The starting design is a 90-residue helical minibinder that rests mainly its second and third helices against its target, a SpoIIAA-like protein from an unclassified Syntrophorhabdus.

Target sequence: MGVILQQEEDNVRVLRVEGILRKSEFDAVIKPEAEQWGPQTRVRLLVLAEGFQGWERSEEWGDISFILKYGDRIDRIAIVADQKWETELLIFAAAGLRRAPVKFFPLRQIGSARAWLREKG

Starting binder sequence: SEKEEDKELLKKTYKKVEPLIKEYRKKGNKDEKLKQEILKLIKKAVEKMKDKKIKELAYMLLYRILNALNYPSEESYKKIKETYEEILKQ

Folding the sequences together gives this model.
Amino acid sequence: MGVILQQEEDNVRVLRVEGILRKSEFDAVIKPEAEQWGPQTRVRLLVLAEGFQGWERSEEWGDISFILKYGDRIDRIAIVADQKWETELLIFAAAGLRRAPVKFFPLRQIGSARAWLREKG
Amino acid sequence: SEKEEDKELLKKTYKKVEPLIKEYRKKGNKDEKLKQEILKLIKKAVEKMKDKKIKELAYMLLYRILNALNYPSEESYKKIKETYEEILKQ
């Protein structure tokens, strides 16, 4: 199963998640991208988790060092997934720990998620 | 202090959550509605915390609870209790 990170615009990144989310696969896409970010880089992240089926067992999911180091570069996170995953995906995105707003959208509201990511401010 | 207030919030929350975890285990570690209730209670408490260090550690506790509810074992449940107790020692 796969994790893919794509750029749609200069400041928009799309994380596509399908199947069981594995820590090594997540790290392999997000860390190289974040390591390119300068101190003034600001991005907005769209998490498309339409095919998400849960988490790989890993004690490393509790490691928040990445969020502490690069989290200020992310201005907004929109999550699109089946409603049943809302709480777990908000936990995954560290909603409430990070400065940036994180917002969940059910699958039928992907258009609203994209619009919210493009809002000024 | 914000540190002591956050520890008290965690204690109150854990008093509510611990019996729910016991119920989840008794029901075979697969009651999805109960899993979501447990996660929401802890998440809501962590979001209210003010001390940065306590909040970071409480988020680690939240991840360990999530892991145990998805991958139950004596070890994963023991890790929850150990993590909780370590936070109180801060």

All structures here are computed, so every effect on binding is a prediction and not a measurement.

The binder's Leu39, Lys43, Tyr59, Leu62 and Tyr63 gather around target Ile91, while its Lys35 pairs with target Glu88. At one edge, binder Lys55 meets the target loop bearing Gly96 and Leu97. At another, binder Tyr71 lies along target residues Trp55 to Arg57. Each variant is made from, and compared with, the best design so far, called the working design.

What does Q36N do, given that Gln36 on the binder's second helix forms a hydrogen bond with target Glu88?

The modelled interface improves, and Q36N enters the working design. The shorter Asn36 gives up that bond and only grazes target Thr87. Meanwhile, binder Tyr59 trades its hydrogen bonds to the backbone of target Ile91 and Ala94 for one to Ala95. The binder may settle a little differently, but the contacts do not clearly explain the gain.

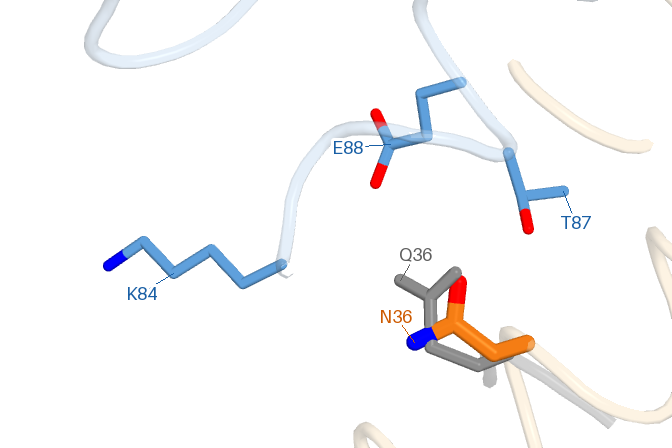
Q36N is shown with the old side chain in gray, the new one in orange, and target Lys84, Thr87 and Glu88 in blue. Dashes in these pictures mark polar contacts in a single prediction; some don't hold up in repeat predictions, and the text doesn't count them.

Lys79, on the binder's fourth helix, makes a salt bridge with target Glu59. How does K79N fare?

The modelled interface is about the same, so Lys79 stays. The neutral Asn79 has only marginal contact with Glu59, which suggests that this charge pair contributes little.

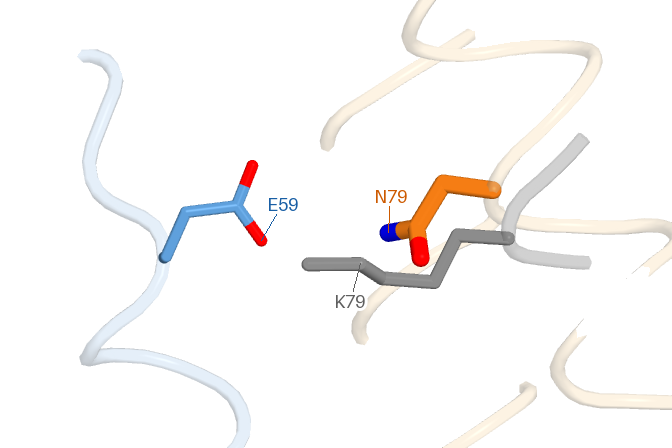
K79N is shown beside target Glu59.

Tyr59, on the binder's third helix, lies against target Ile91, Ala94 and Leu97 and hydrogen-bonds to the backbone of Ala95. What follows from Y59F?

Little changes in the modelled interface, and the working design keeps tyrosine. Phe59 still meets Ala94 and Leu97 but loses the hydrogen bond and the Ile91 contact. The aromatic ring probably does most of the work here.

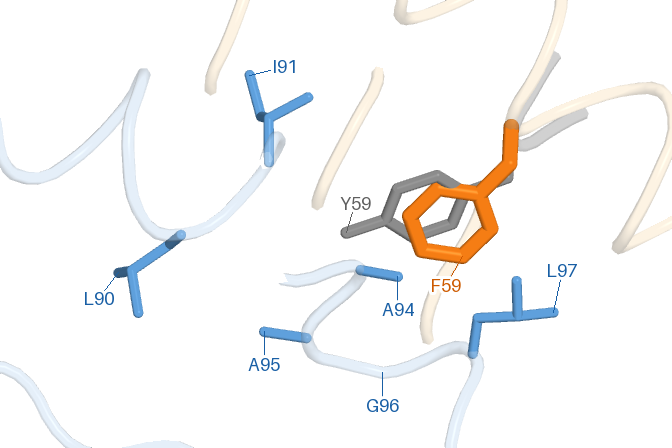
Y59F appears among target Ile91, Ala94, Ala95 and Leu97.

Binder Tyr63, a turn further along, contacts target Trp61, Gly62, Ile64, Ile91 and Phe92, hydrogen-bonding to the backbone of the last two. What is the effect of Y63D?

The modelled interface deteriorates, and the change is dropped. Asp63 reaches only Gly62 and Ile64, and both hydrogen bonds disappear. A short, charged side chain is likely a poor substitute for a ring in this largely nonpolar pocket.

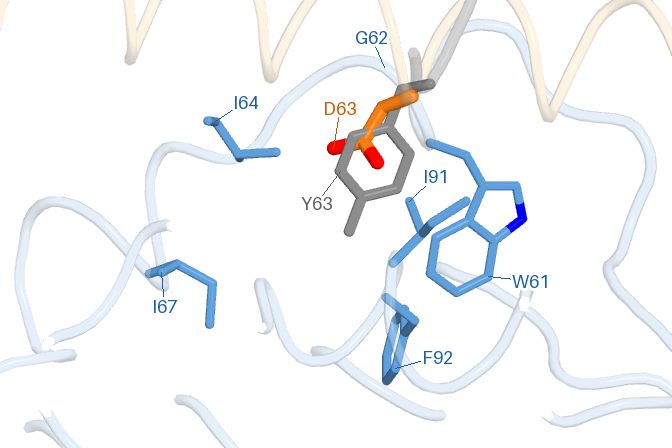
Y63D is drawn with target Trp61, Gly62, Ile64, Ile91 and Phe92.

Glu56 on the binder's third helix leans on target Ile64 and Leu68. What happens when E56Q removes its charge?

The modelled interface holds steady, and Glu56 is retained. Gln56 touches the same two residues. Because glutamine has nearly the same length and shape as glutamate, the negative charge itself seems dispensable.

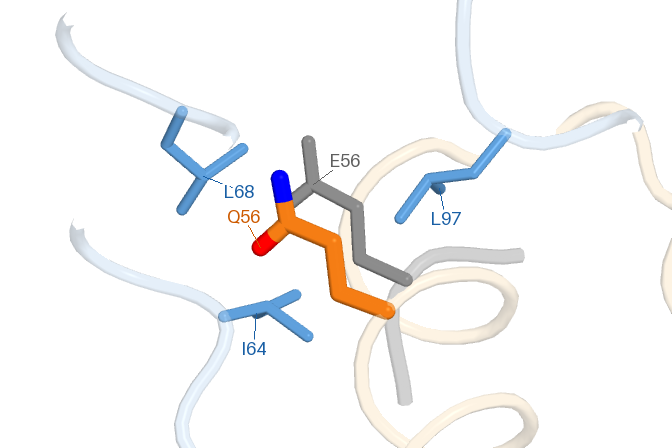
E56Q is shown near target Ile64, Leu68 and Leu97.

How does the design respond to K43I, where Lys43 of the binder's second helix lies across target Leu90 and Ile91?

There is no appreciable change in the modelled interface, so the working design stands. Ile43 keeps only the Ile91 contact. Elsewhere, binder Leu39 gains target Thr87, binder Lys55 loses its hydrogen bond, and binder Tyr59 switches backbone partners. These gains and losses may roughly cancel.

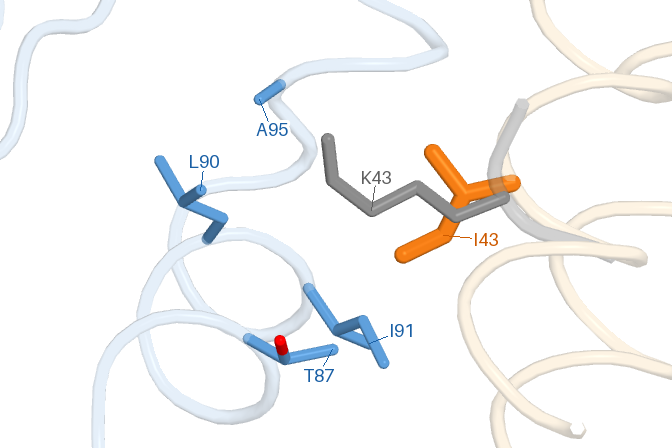
K43I appears with target Thr87, Leu90, Ile91 and Ala95.

Lys55 on the binder's third helix hydrogen-bonds to the backbone of target Gly96 and rests against Leu97. What does K55T bring?

With threonine the modelled interface deteriorates, and lysine stays. Thr55 still touches Leu97 but makes no bond to Gly96. Binder Tyr63 also loses its bond to target Ile91, although binder Tyr59 gains contacts. Lysine's long reach to the loop backbone is probably what is missed.

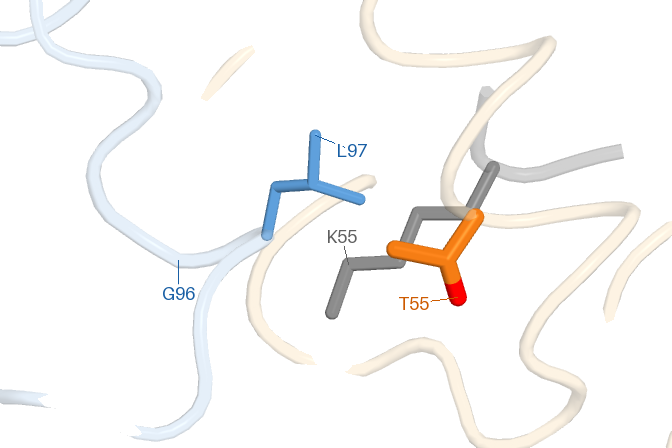
K55T is shown next to target Gly96 and Leu97.

Glu47, on the binder's second helix, only brushes target Ala95 and Gly96. What comes of reversing its charge with E47K?

The modelled interface deteriorates, so the change is not kept. Lys47 just skims Gly96, and so small a difference in contacts does not explain the result. An extra positive charge near binder Lys43 is one possible cause.

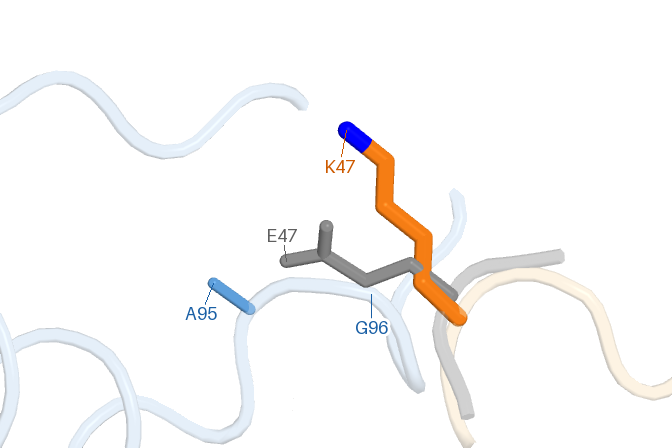
E47K is drawn alongside target Ala95 and Gly96.

What if E56I puts a hydrophobic side chain where binder Glu56 meets target Ile64 and Leu68?

The modelled interface deteriorates sharply, and the variant is set aside. The binder can no longer be placed reliably, so there are no new contacts to interpret. Since glutamine is tolerated, the position may need a long, flexible side chain with a polar tip, despite its nonpolar neighbours.

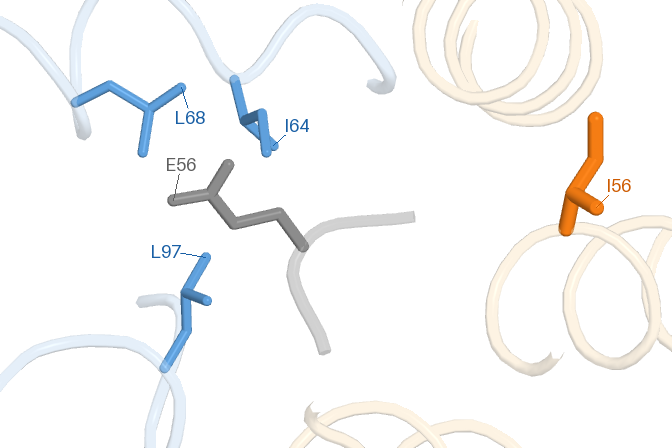
E56I is overlaid on the earlier design's pose, with target Ile64, Leu68 and Leu97.

Tyr71, in a binder loop, lies along target Trp55, Glu56 and Arg57 and hydrogen-bonds to the Trp55 backbone. How does Y71F turn out?

This change improves the modelled interface and joins Q36N in the working design. Phe71 keeps all three neighbours without the hydrogen bond. Binder Glu47 now rests on target Gly96 and binder Tyr59 regains its bond to target Ile91, while binder Lys79 loses its salt bridge. Burying a hydroxyl costs it contact with water, and perhaps the original bond did not repay that cost.

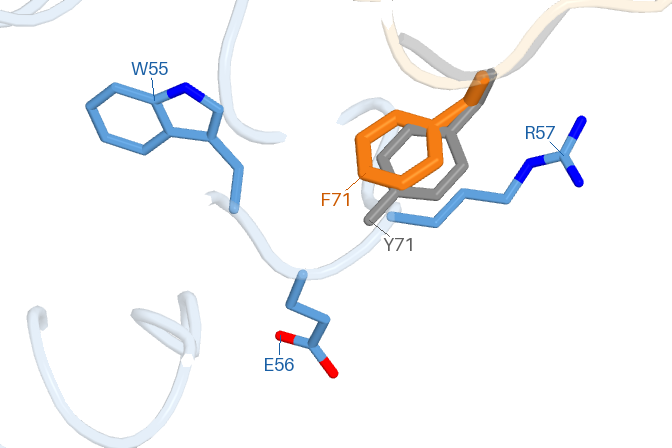
Y71F is shown against target Trp55, Glu56 and Arg57.

In the working design, binder Glu56 now leans on target Leu68 alone. What does trimming it with E56A do?

A large deterioration of the modelled interface follows, and Glu56 remains. No dependable binding arrangement emerges. Alanine suits helices well, so the likelier problem is the loss of the length and polar end that glutamate and glutamine share.

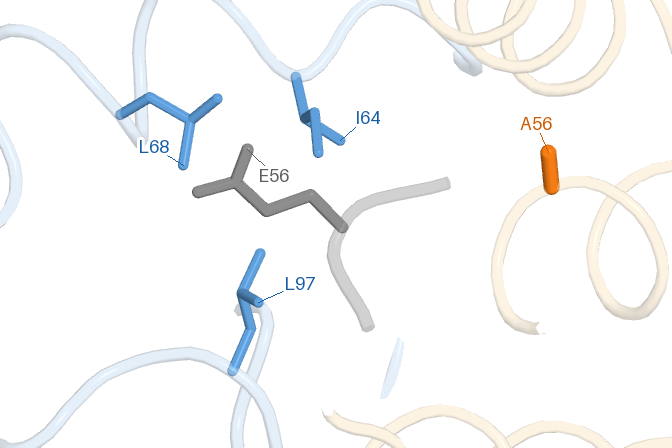
E56A is superimposed on the earlier design's pose, near target Ile64, Leu68 and Leu97.

Lys35 on the binder's second helix forms a salt bridge with target Glu88. What is the result of K35Y?

The modelled interface deteriorates severely, and lysine is kept. The variant has no trustworthy position on the target. Tyrosine is bulky and cannot replace the positive charge, which may also be needed to offset repulsion between binder Glu32 and target Glu88.

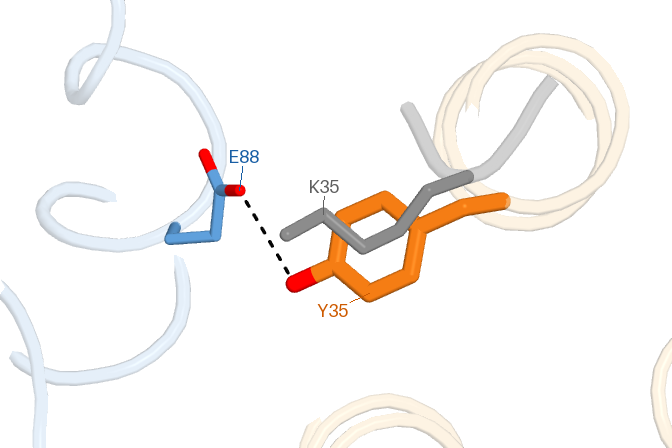
K35Y appears beside target Glu88.

Leu39, on the same binder helix, nestles against target Thr87 and Ile91. How does its isomer fare in L39I?

Here the modelled interface deteriorates greatly, and the change is discarded. The binder's placement is too uncertain to show new contacts. Isoleucine is similarly hydrophobic but branches closer to the backbone, so exact shape may matter for the fit or for the helix.

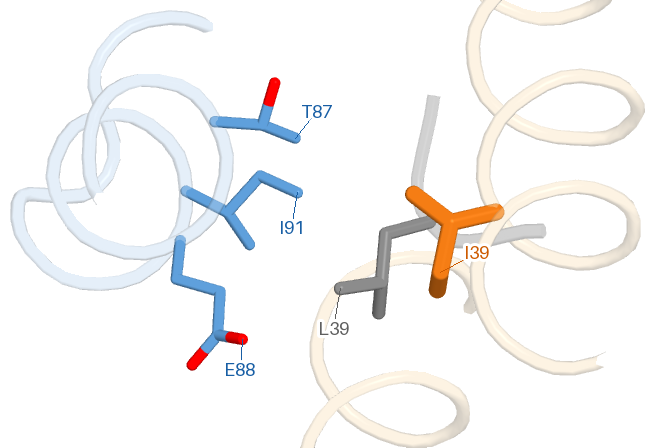
L39I is drawn with target Thr87, Glu88 and Ile91.

And what of L39E, which puts an acid where binder Leu39 meets target Thr87 and Ile91?

Again the modelled interface deteriorates steeply, and Leu39 stays. No reliable complex is predicted. A carboxylate would probably sit poorly beside the target's nonpolar Ile91 and negative Glu88. Together, the two variants suggest a need for both leucine's shape and its hydrophobicity.

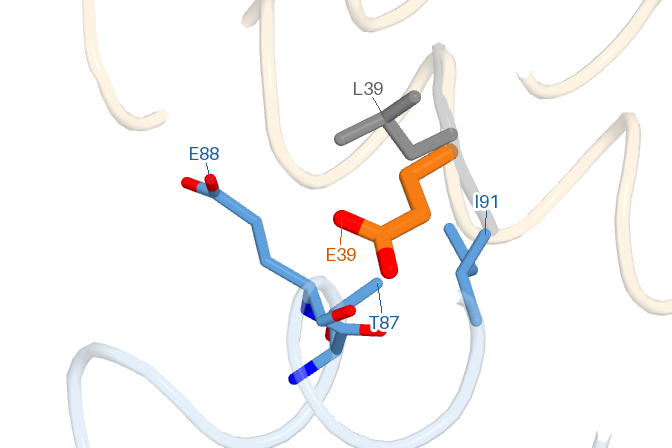
L39E is laid over the earlier design's pose, with target Thr87, Glu88 and Ile91.

Lys52, on the binder's third helix, has no consistent contact with the target. What does K52R do?

The modelled interface improves, and the working design takes on K52R. Arg52 lies against target Leu97 and hydrogen-bonds to its backbone. Binder Tyr59 adds contact with target Ala95 while losing its bond to Ile91. Arginine's longer reach and broad hydrogen-bonding tip likely give a further hold on the loop that binder Lys55 already engages.

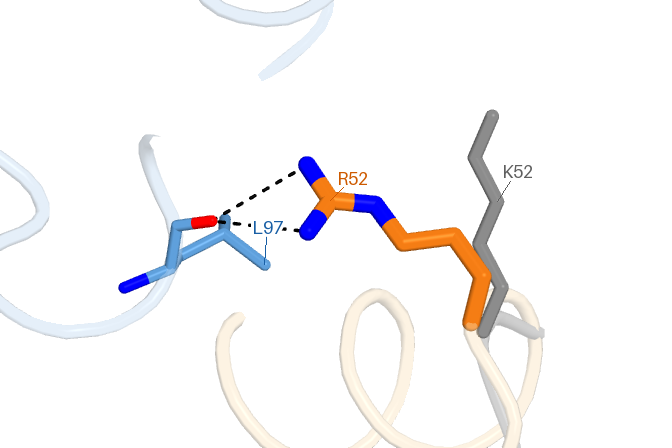
K52R is shown next to target Leu97.

With Arg52 and Phe71 in the binder, and its Glu56 resting on target Leu68, how does E56I fare now?

Once more the modelled interface deteriorates heavily, and the change is rejected. This time the binder shifts on the target, and Ile56 meets target Leu97 instead of Leu68. The result supports the inference that the original arrangement depends on a long, polar side chain here.

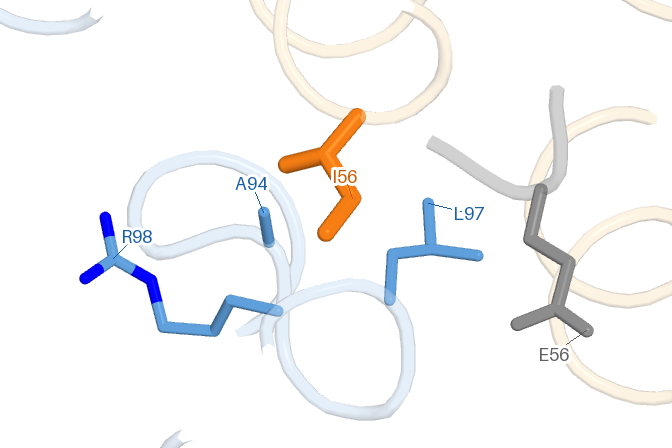
E56I is shown with target Ala94, Leu97 and Arg98, the earlier binder overlaid on the variant's pose.

Binder Glu47 now sits against target Gly96. What happens when E47D shortens it?

The modelled interface is essentially unchanged, and Glu47 stays. Asp47 makes only glancing contact with target Ala95 and Gly96, while binder Lys43 gains a hydrogen bond to the Ala95 backbone and binder Leu66 reaches target Ile91. Set beside E47K, this suggests that charge matters more than length at this position.

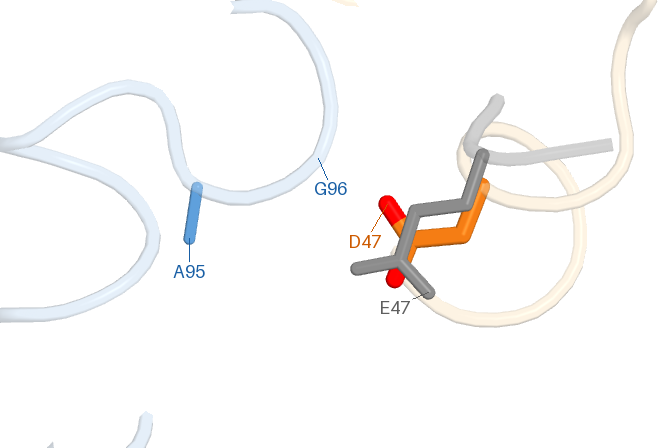
E47D appears near target Ala95 and Gly96.

Which design comes out best overall?

It is Q36N+K52R+Y71F, whose modelled interface is greatly improved over the start and is predicted with confidence.

Final binder sequence: SEKEEDKELLKKTYKKVEPLIKEYRKKGNKDEKLKNEILKLIKKAVEKMKDRKIKELAYMLLYRILNALNFPSEESYKKIKETYEEILKQ

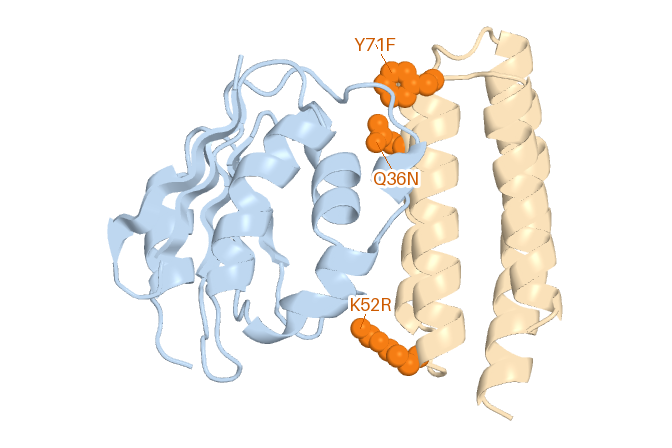
The whole final complex is shown with the target in pale blue, the binder in pale orange, and side chains that differ from the start as orange spheres.

What, then, does this target want from a binder?

The predictions favor a closely fitted nonpolar core around target Ile91, with leucine at binder position 39, tyrosine at 63 and an aromatic ring at 59. Around that core, they favor binder Lys35 opposite target Glu88, and long hydrogen-bond donors, binder Arg52 and Lys55, reaching the backbone of target Leu97 and Gly96. Binder position 56 does best with glutamate or glutamine, and position 47 with an acidic residue. Asparagine at 36 and phenylalanine at 71 are preferred even though each gives up a hydrogen bond, while positions 43 and 79 tolerate the replacements tried.

The predictions weigh most heavily against isoleucine or glutamate at binder position 39, isoleucine or alanine at 56, and tyrosine at 35. They also disfavor aspartate at 63, threonine at 55 and lysine at 47.